User: The target is a universal stress protein from Bacillales.

Target sequence: MYKRILIAVDGSENSQRAAYHAAWLATVSPNASVTVLYVLNYDRTRTDVILDADVADLHLKRKEQIEPILDIFGKQQVKHELVIRHGEPSPTIVAYANEEQFDLVIIGSRGLNSFQEMLLGSVSHKVAKRVTAPVLIIK

Starting minibinder sequence: LSEAVERVFRIRRVRDIAGLPFFRVENRETGDVHYVFYLGQDEEELAEVAERLLRAAEARRAAQ

Co-folded model of the target and the binder:
């Protein structure tokens, strides 16, 4: 029985497909709720030299990426909340998932901002290996 | 796994490039593919995920 579902998203098309399937899973689970975890990672090679205007534009673009995902849950009347965390995607997702006691963890196959298959050591692989709840990976 | 689950889904054990075991769950009708990971030890956990995927697939089909 899945009452507390975590979905980790990066705003990509894979995240939207994952949200679509997560919404249907929540719909068939009595009293289910979905926590949408969006991990912001500023620790990129060039992020410490970004101008103030560039930072504001980046944040706006990230919010625009997440809104379609939240709309999916809203349109299906699925109880949901957005949680934003800062840090490296894999360890942040693992820590949050294990600390908050979710019944199911859902992630997309491409991981956050990656062109690689999640089965090649991606964020999805690292999350699957360390999270104690079942992990559903949407391709 | 129930007969209803196996009728709708093709489920196979697969491994990623690093050798981590997954179940590959393919919806025979839509071609949707999902991977399920568990720590390799609880077939009840796979059955629970698969039953929820089945119910979700049935609800989605009924809504179309």
């Amino acid at each position: 029985m899945y009452k507390r579902i975590l979905i980790a998203v990066d705003g990509s098309e894979n995240s939207q497909r994952a949200a679509y399937h997560a919404a249907w899973l929540a719909t068939v689970s009595p009293n289910a709720s979905v926590t949408v975890l969006y991990v912001l990672n500023y620790d990129r090679t060039r992020t410490d030299v970004i101008l103030d205007a560039d930072v504001a534009d980046l944040h706006l673009k990230r919010k625009e990426q997440i809104e379609p995902i939240l709309d999916i849950f809203g349109k299906q009347q699925v109880k949901h909340e957005l949680v934003i965390r800062h840090g490296e995607p894999s360890p942040t997702i693992v820590a949050y998932a294990n600390e908050e006691q979710f019944d199911l963890v859902i992630i997309g196959s491409r991981g956050l901002n990656s062109f690689q298959e999640m089965l090649l050591g991606s964020v999805s692989h690292k999350v699957a290996k360390r999270v104690t709840a079942p992990v559903l990976i949407i391709k | 796994l129930s007969e209803a689950v196996e009728r709708v889904f093709r489920i196979r054990r697969v491994r990623d490039i690093a050798g981590l075991p997954f179940f590959r769950v393919e919806n025979r009708e839509t071609g949707d593919v999902h991977y399920v990971f568990y720590l390799g030890q609880d077939e009840e956990e796979l059955a629970e995920v698969a039953e929820r995927l089945l119910r979700a697939a049935e609800a989605r089909r009924a809504a179309q």

Expert: Every structure and outcome here comes from comparing computed models of the complex, not from measurement.

User: I'm thinking about F22L+H34W for the binder. Is it worth it?

Expert: Probably not; binding is predicted to fall sharply. At the start, F22 rests against target A128 and I137, and H34 against target H21, L136 and I138. With both strand residues changed, the binder cannot be placed reliably, and neither mutation can be blamed alone.

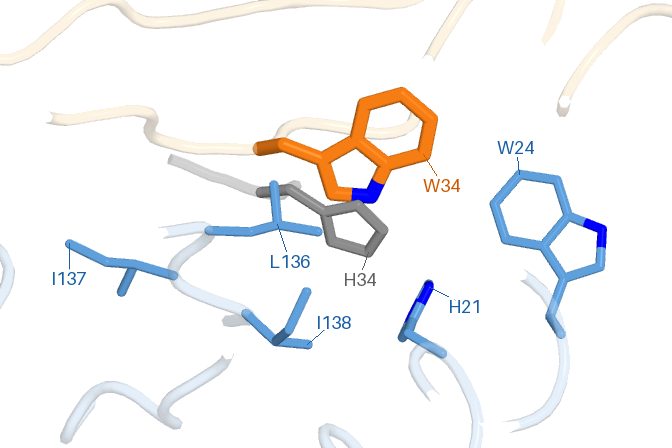
H34W, with the old side chain gray, the new one orange, and target H21, W24, L136, I137 and I138 blue. Dashes in these pictures mark polar contacts in a single prediction; only those that persist from model to model count as bonds in the text.

User: Does R52L reduce the binder's affinity?

Expert: No, it raises the predicted affinity, making this the best design so far. In the binder's second helix, R52 touches target M1 and Y2, whereas leucine touches Y2 and L25. A nonpolar side chain probably suits this patch, even though binder E48 loses its hydrogen bond to the target M1 backbone.

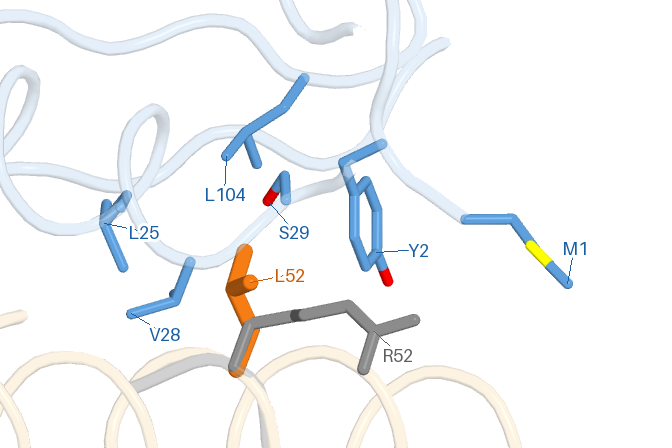
R52L near target M1, Y2 and L25.

User: Consider Q64Y. Does it raise, lower or preserve binding?

Expert: It lowers predicted binding. The binder's terminal glutamine grazes target Y20, while tyrosine finds no lasting contact. Binder I17 also leaves target L119, and binder R24 loses its salt bridge to target E117, with no obvious link to the mutation.

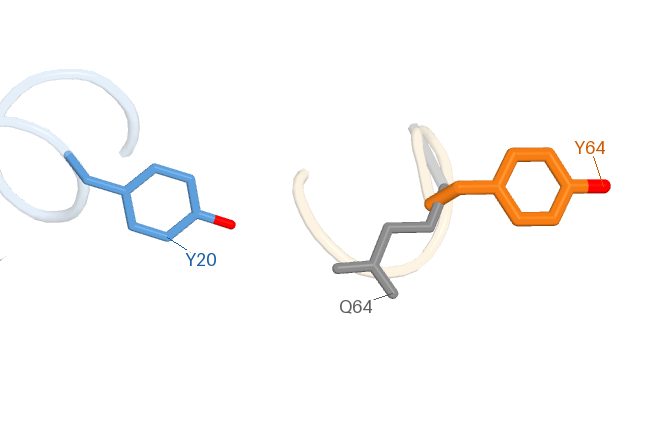
Q64Y near target Y20.

User: Does the A56V variant bind more tightly or more loosely than the best design so far?

Expert: Much more loosely, by prediction. A56, in the second helix, sits against target W24 and L25. Valine also reaches target V28, but binder L53 loses target L25 and binder R60 loses target Y20. The extra bulk may wedge the helix away.

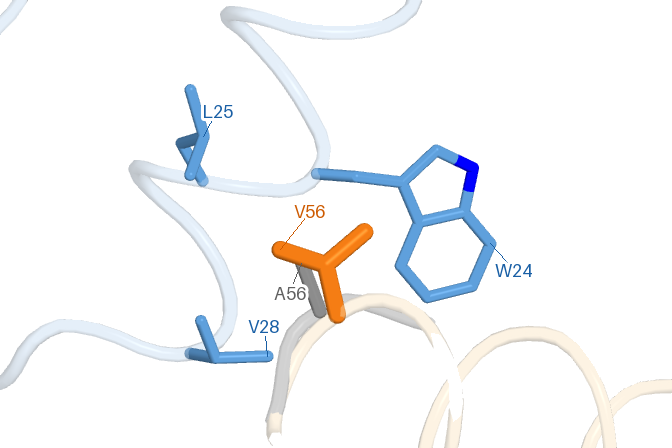
A56V beside target W24, L25 and V28.

User: Would you expect D16T to loosen the binder's hold?

Expert: No, the predicted hold is about the same, and D16 stays. This first-strand aspartate hydrogen-bonds to target H125, while threonine simply leans on it. With other contacts shifting too, that bond appears replaceable.

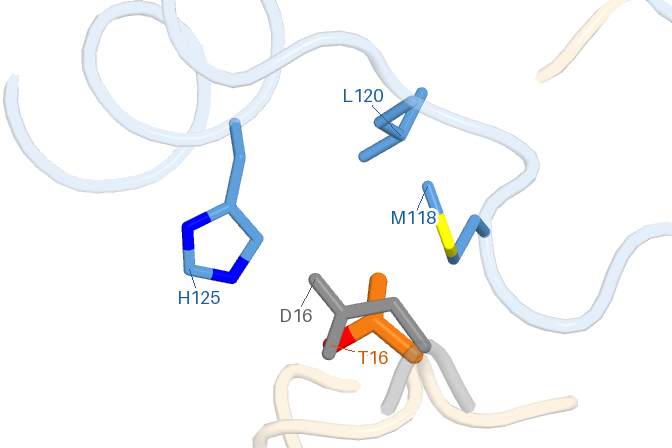
D16T near target M118, L120 and H125.

User: Is D16A+E45D+Q64Y worth making?

Expert: Probably not; a large drop in binding is predicted. Alanine loses the bond to target H125, position 45 gives up a faint contact with target P134, and Y64 again has no steady partner. Binder F22 also leaves target A128 and I137. Q64Y is unfavorable alone, but each mutation's share here is unclear.

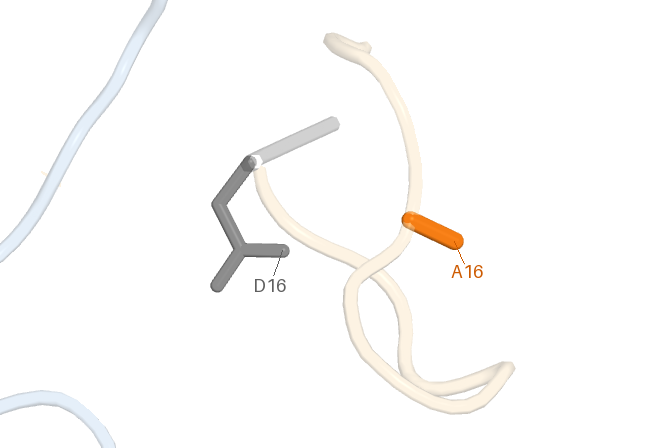
D16A, with the old binder laid onto the new pose and no target residue close enough to draw.

User: Does D32E+A56V reduce affinity?

Expert: Yes, predicted affinity falls steeply. D32, on the third strand, lies against target H21, which glutamate only brushes. Valine again adds target V28 while binder L53 loses target L25. A56V alone causes a large drop, so this says little about D32E.

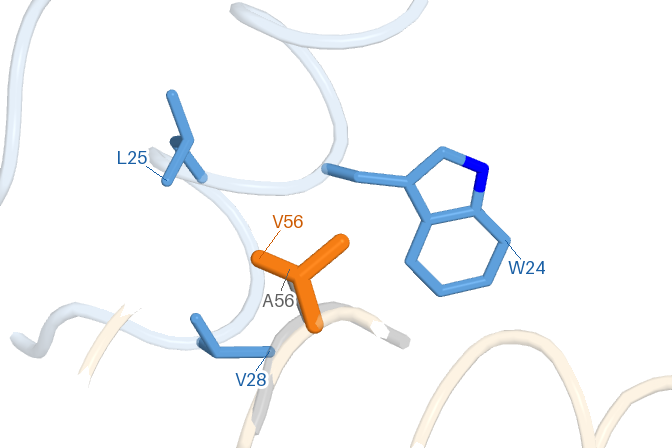
A56V in this variant, with target W24, L25 and V28.

User: Consider R55V. Is binding raised, lowered or preserved?

Expert: Lowered, in the prediction. Both side chains touch target V28, so the contacts do not explain it. One possibility is that valine, branched close to the backbone, suits the second helix less well than arginine.

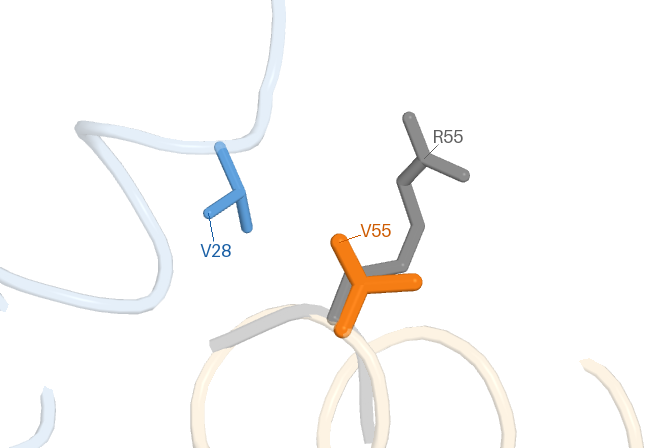
R55V beside target V28.

User: Does Y35S bind more tightly or more loosely than the best design so far?

Expert: It is predicted to bind more loosely. Y35, on the third strand, hydrogen-bonds to target E117, contacts target L120, I137 and K139, and pairs its backbone with I137. Serine touches only target I138, and the binder shifts so that its V36 pairs with I137 instead. The ring may help keep the strands aligned.

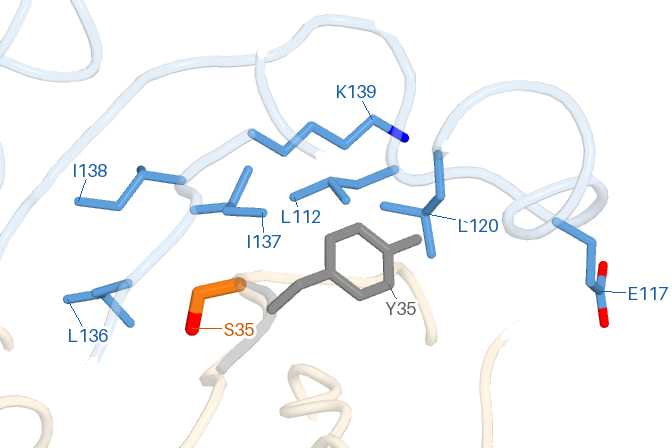
Y35S near target E117, L120, I137, I138 and K139.

User: Would you expect D16S+A56F+A63M to loosen the hold?

Expert: Yes, the modelled hold loosens greatly. Beforehand, D16 bonds to target H125 and both alanines lie against target W24; afterward, no dependable arrangement emerges. Crowding at position 56 would agree with A56V, although this variant does not isolate it.

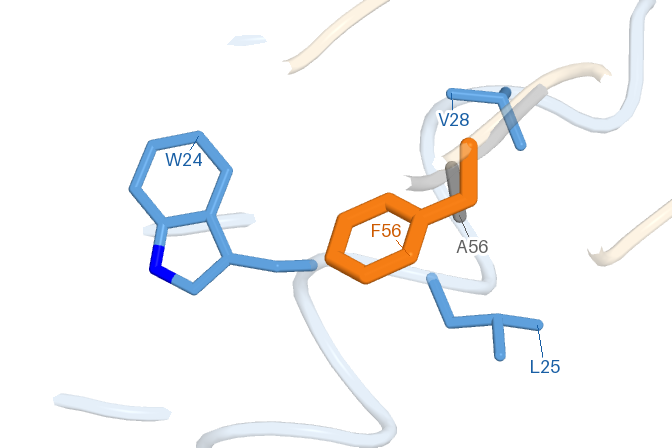
A56F with target W24, L25 and V28.

User: I'm considering L20Y+E45I+L53W. Is it worthwhile?

Expert: Probably not; much weaker binding is expected. Binder position 20 trades target H125 for K129, I45 settles on target P134, and W53 adds target H21 and I138 to leucine's partners, L25 and L136. Meanwhile binder F22 loses target A128 and I137, so added bulk may be disturbing the fit elsewhere.

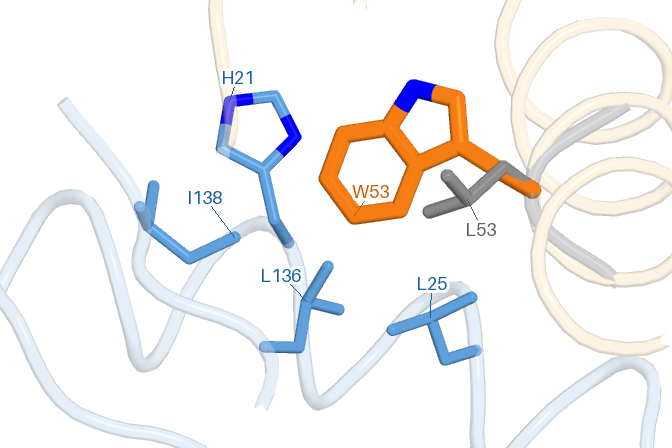
L53W among target H21, L25, L136 and I138.

User: Does L52W reduce affinity?

Expert: No, predicted affinity is about level, so L52 stays. Tryptophan gives up target Y2, keeps L25 and reaches I5, S29 and L104, hydrogen-bonding to S29 and the L25 backbone. Binder E48 loses target Y2 and binder F22 loses target L120, perhaps offsetting those gains.

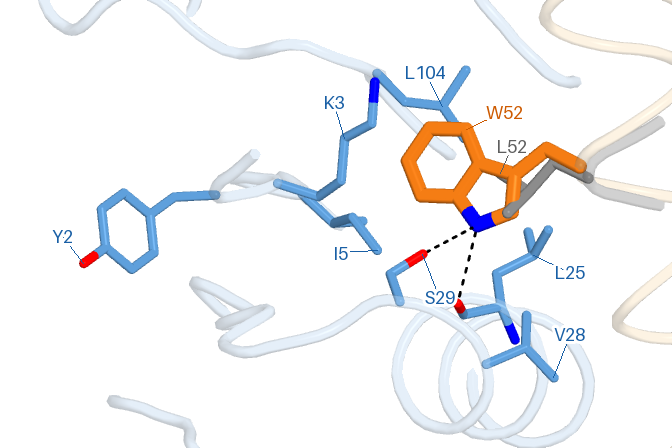
L52W among target Y2, I5, L25, S29 and L104.

User: Consider F22I+A56M+R60H. Does it raise, lower or preserve binding?

Expert: It greatly lowers predicted binding. F22 normally meets target L120, A128 and I137, while A56 and R60 together cover target Y20, W24 and L25. The variant's placement is too uncertain to read contacts from, though enlarging position 56 is again a suspect.

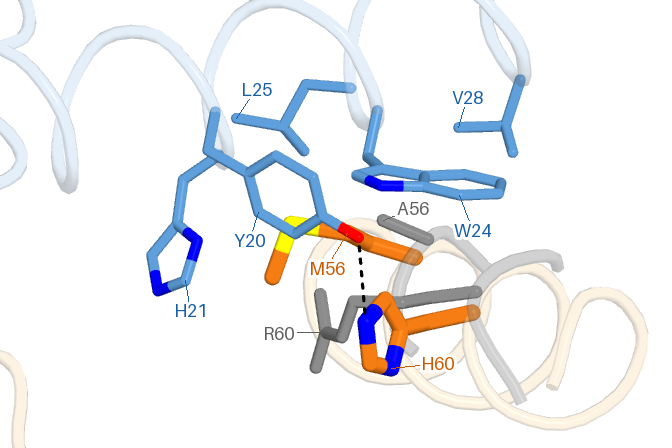
A56M+R60H near target Y20, H21, W24, L25 and V28.

User: Is Y35I tighter or looser than the best design so far?

Expert: Looser, as modelled. Isoleucine only skims target L136 through K139, losing tyrosine's bond to target E117 and the backbone pairing with target I137. Binder F22 also comes off target L120, A128 and I137. Being hydrophobic is apparently not enough at position 35.

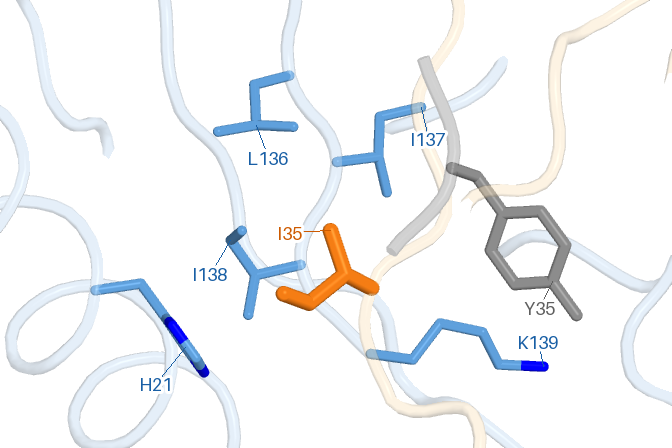
Y35I near target H21 and L136 through K139, with the old binder laid onto the new pose.

User: Would you expect V14D+V33L to loosen the hold?

Expert: No, it tightens the predicted hold, and this becomes the best design so far. Position 14, on the first strand, has no steady target contact before or after. V33 touches and pairs backbones with target K139, whereas leucine meets target L112. The binder shifts, its H34 taking over the K139 pairing and its Y35 bonding to target H21. Neither mutation can be credited separately.

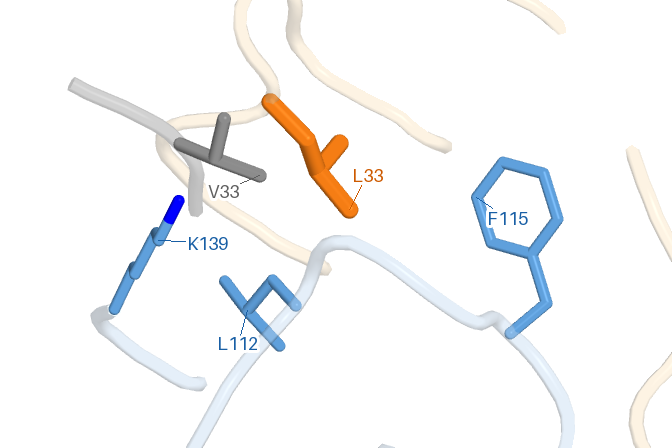
V33L near target L112, F115 and K139.

User: What about I17N+A18R+Y38L? Is it worth it?

Expert: Probably, yes. A gain in binding is predicted, making this the best design so far. All three sit in binder loops. N17 reaches target L119 where isoleucine had no steady partner, and R18 lies along target H125, which alanine only grazed. L38 meets target P134, giving up tyrosine's contacts with target A128 and I137 and its backbone pairing with V135. The binder shifts again, bringing its L20 onto target H125 and A128, so the gain may reflect the overall fit.

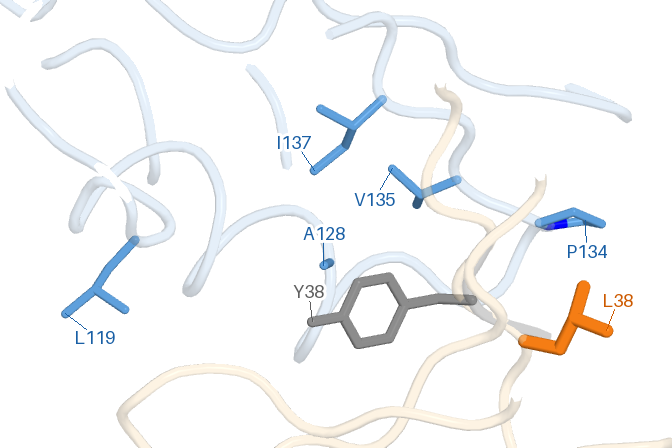
Y38L near target A128, P134, V135 and I137.

User: Does N17E+L33V+H34F reduce affinity?

Expert: No, predicted affinity stays about the same, and these mutations are not kept. E17 retains target L119, bonds to its backbone and adds target M118. V33 pairs with target K139, as L33 does since the latest shift, and F34 keeps histidine's partners, target H21, L136 and I138. Binder L53 loses target L25, so gains and losses may cancel.

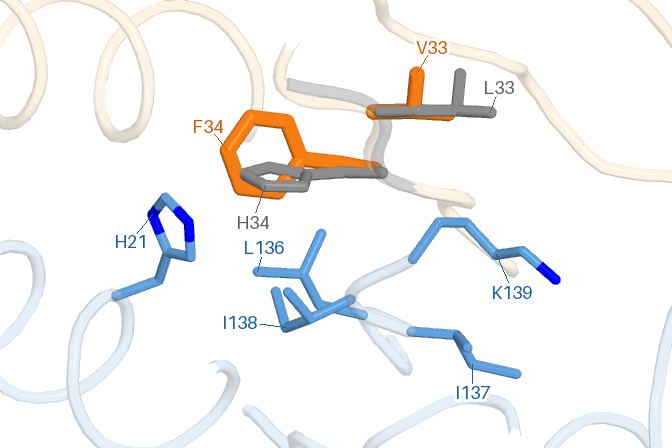
L33V+H34F near target H21, L136, I138 and K139.

User: Which design is best overall, and what does this target want from a binder?

Expert: The best carries V14D+I17N+A18R+V33L+Y38L+R52L. It is predicted to bind far better than the start, with a confidently modelled interface.

Final sequence: LSEAVERVFRIRRDRDNRGLPFFRVENRETGDLHYVFLLGQDEEELAEVAELLLRAAEARRAAQ

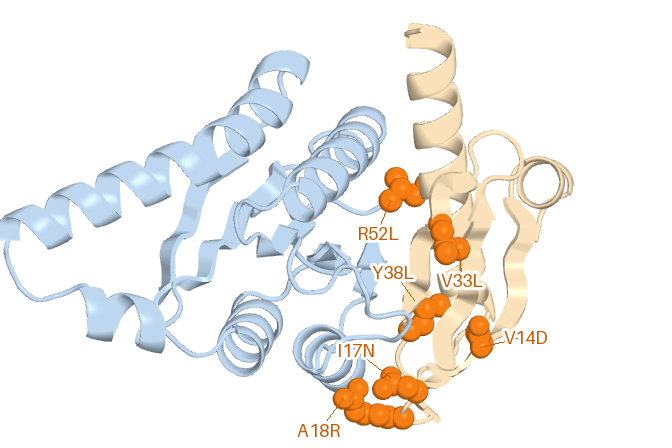
The final complex, with the target pale blue, the binder pale orange and side chains that differ from the start as orange spheres.

The predictions favor a binder strand whose positions 33, 35 and 37 pair backbones with target K139, I137 and V135. Tyrosine is preferred at 35 over serine or isoleucine, while valine or leucine at 33 and histidine or phenylalanine at 34 appear acceptable. Binder D16, N17, R18 and L20 cover the region around target L119 and H125, though the loop mutations, including Y38L, are supported only as a group.

Along the second helix, the predictions favor a hydrophobic residue at 52 against target L25, with tryptophan no better than leucine, plus arginine at 55 and a small alanine at 56 against target W24 and L25. They disfavor valine at 55, larger residues at 56 and tyrosine at 64. Replacing binder F22 or putting tryptophan at 34 or 53 also looks risky, although that evidence comes only from combined mutations.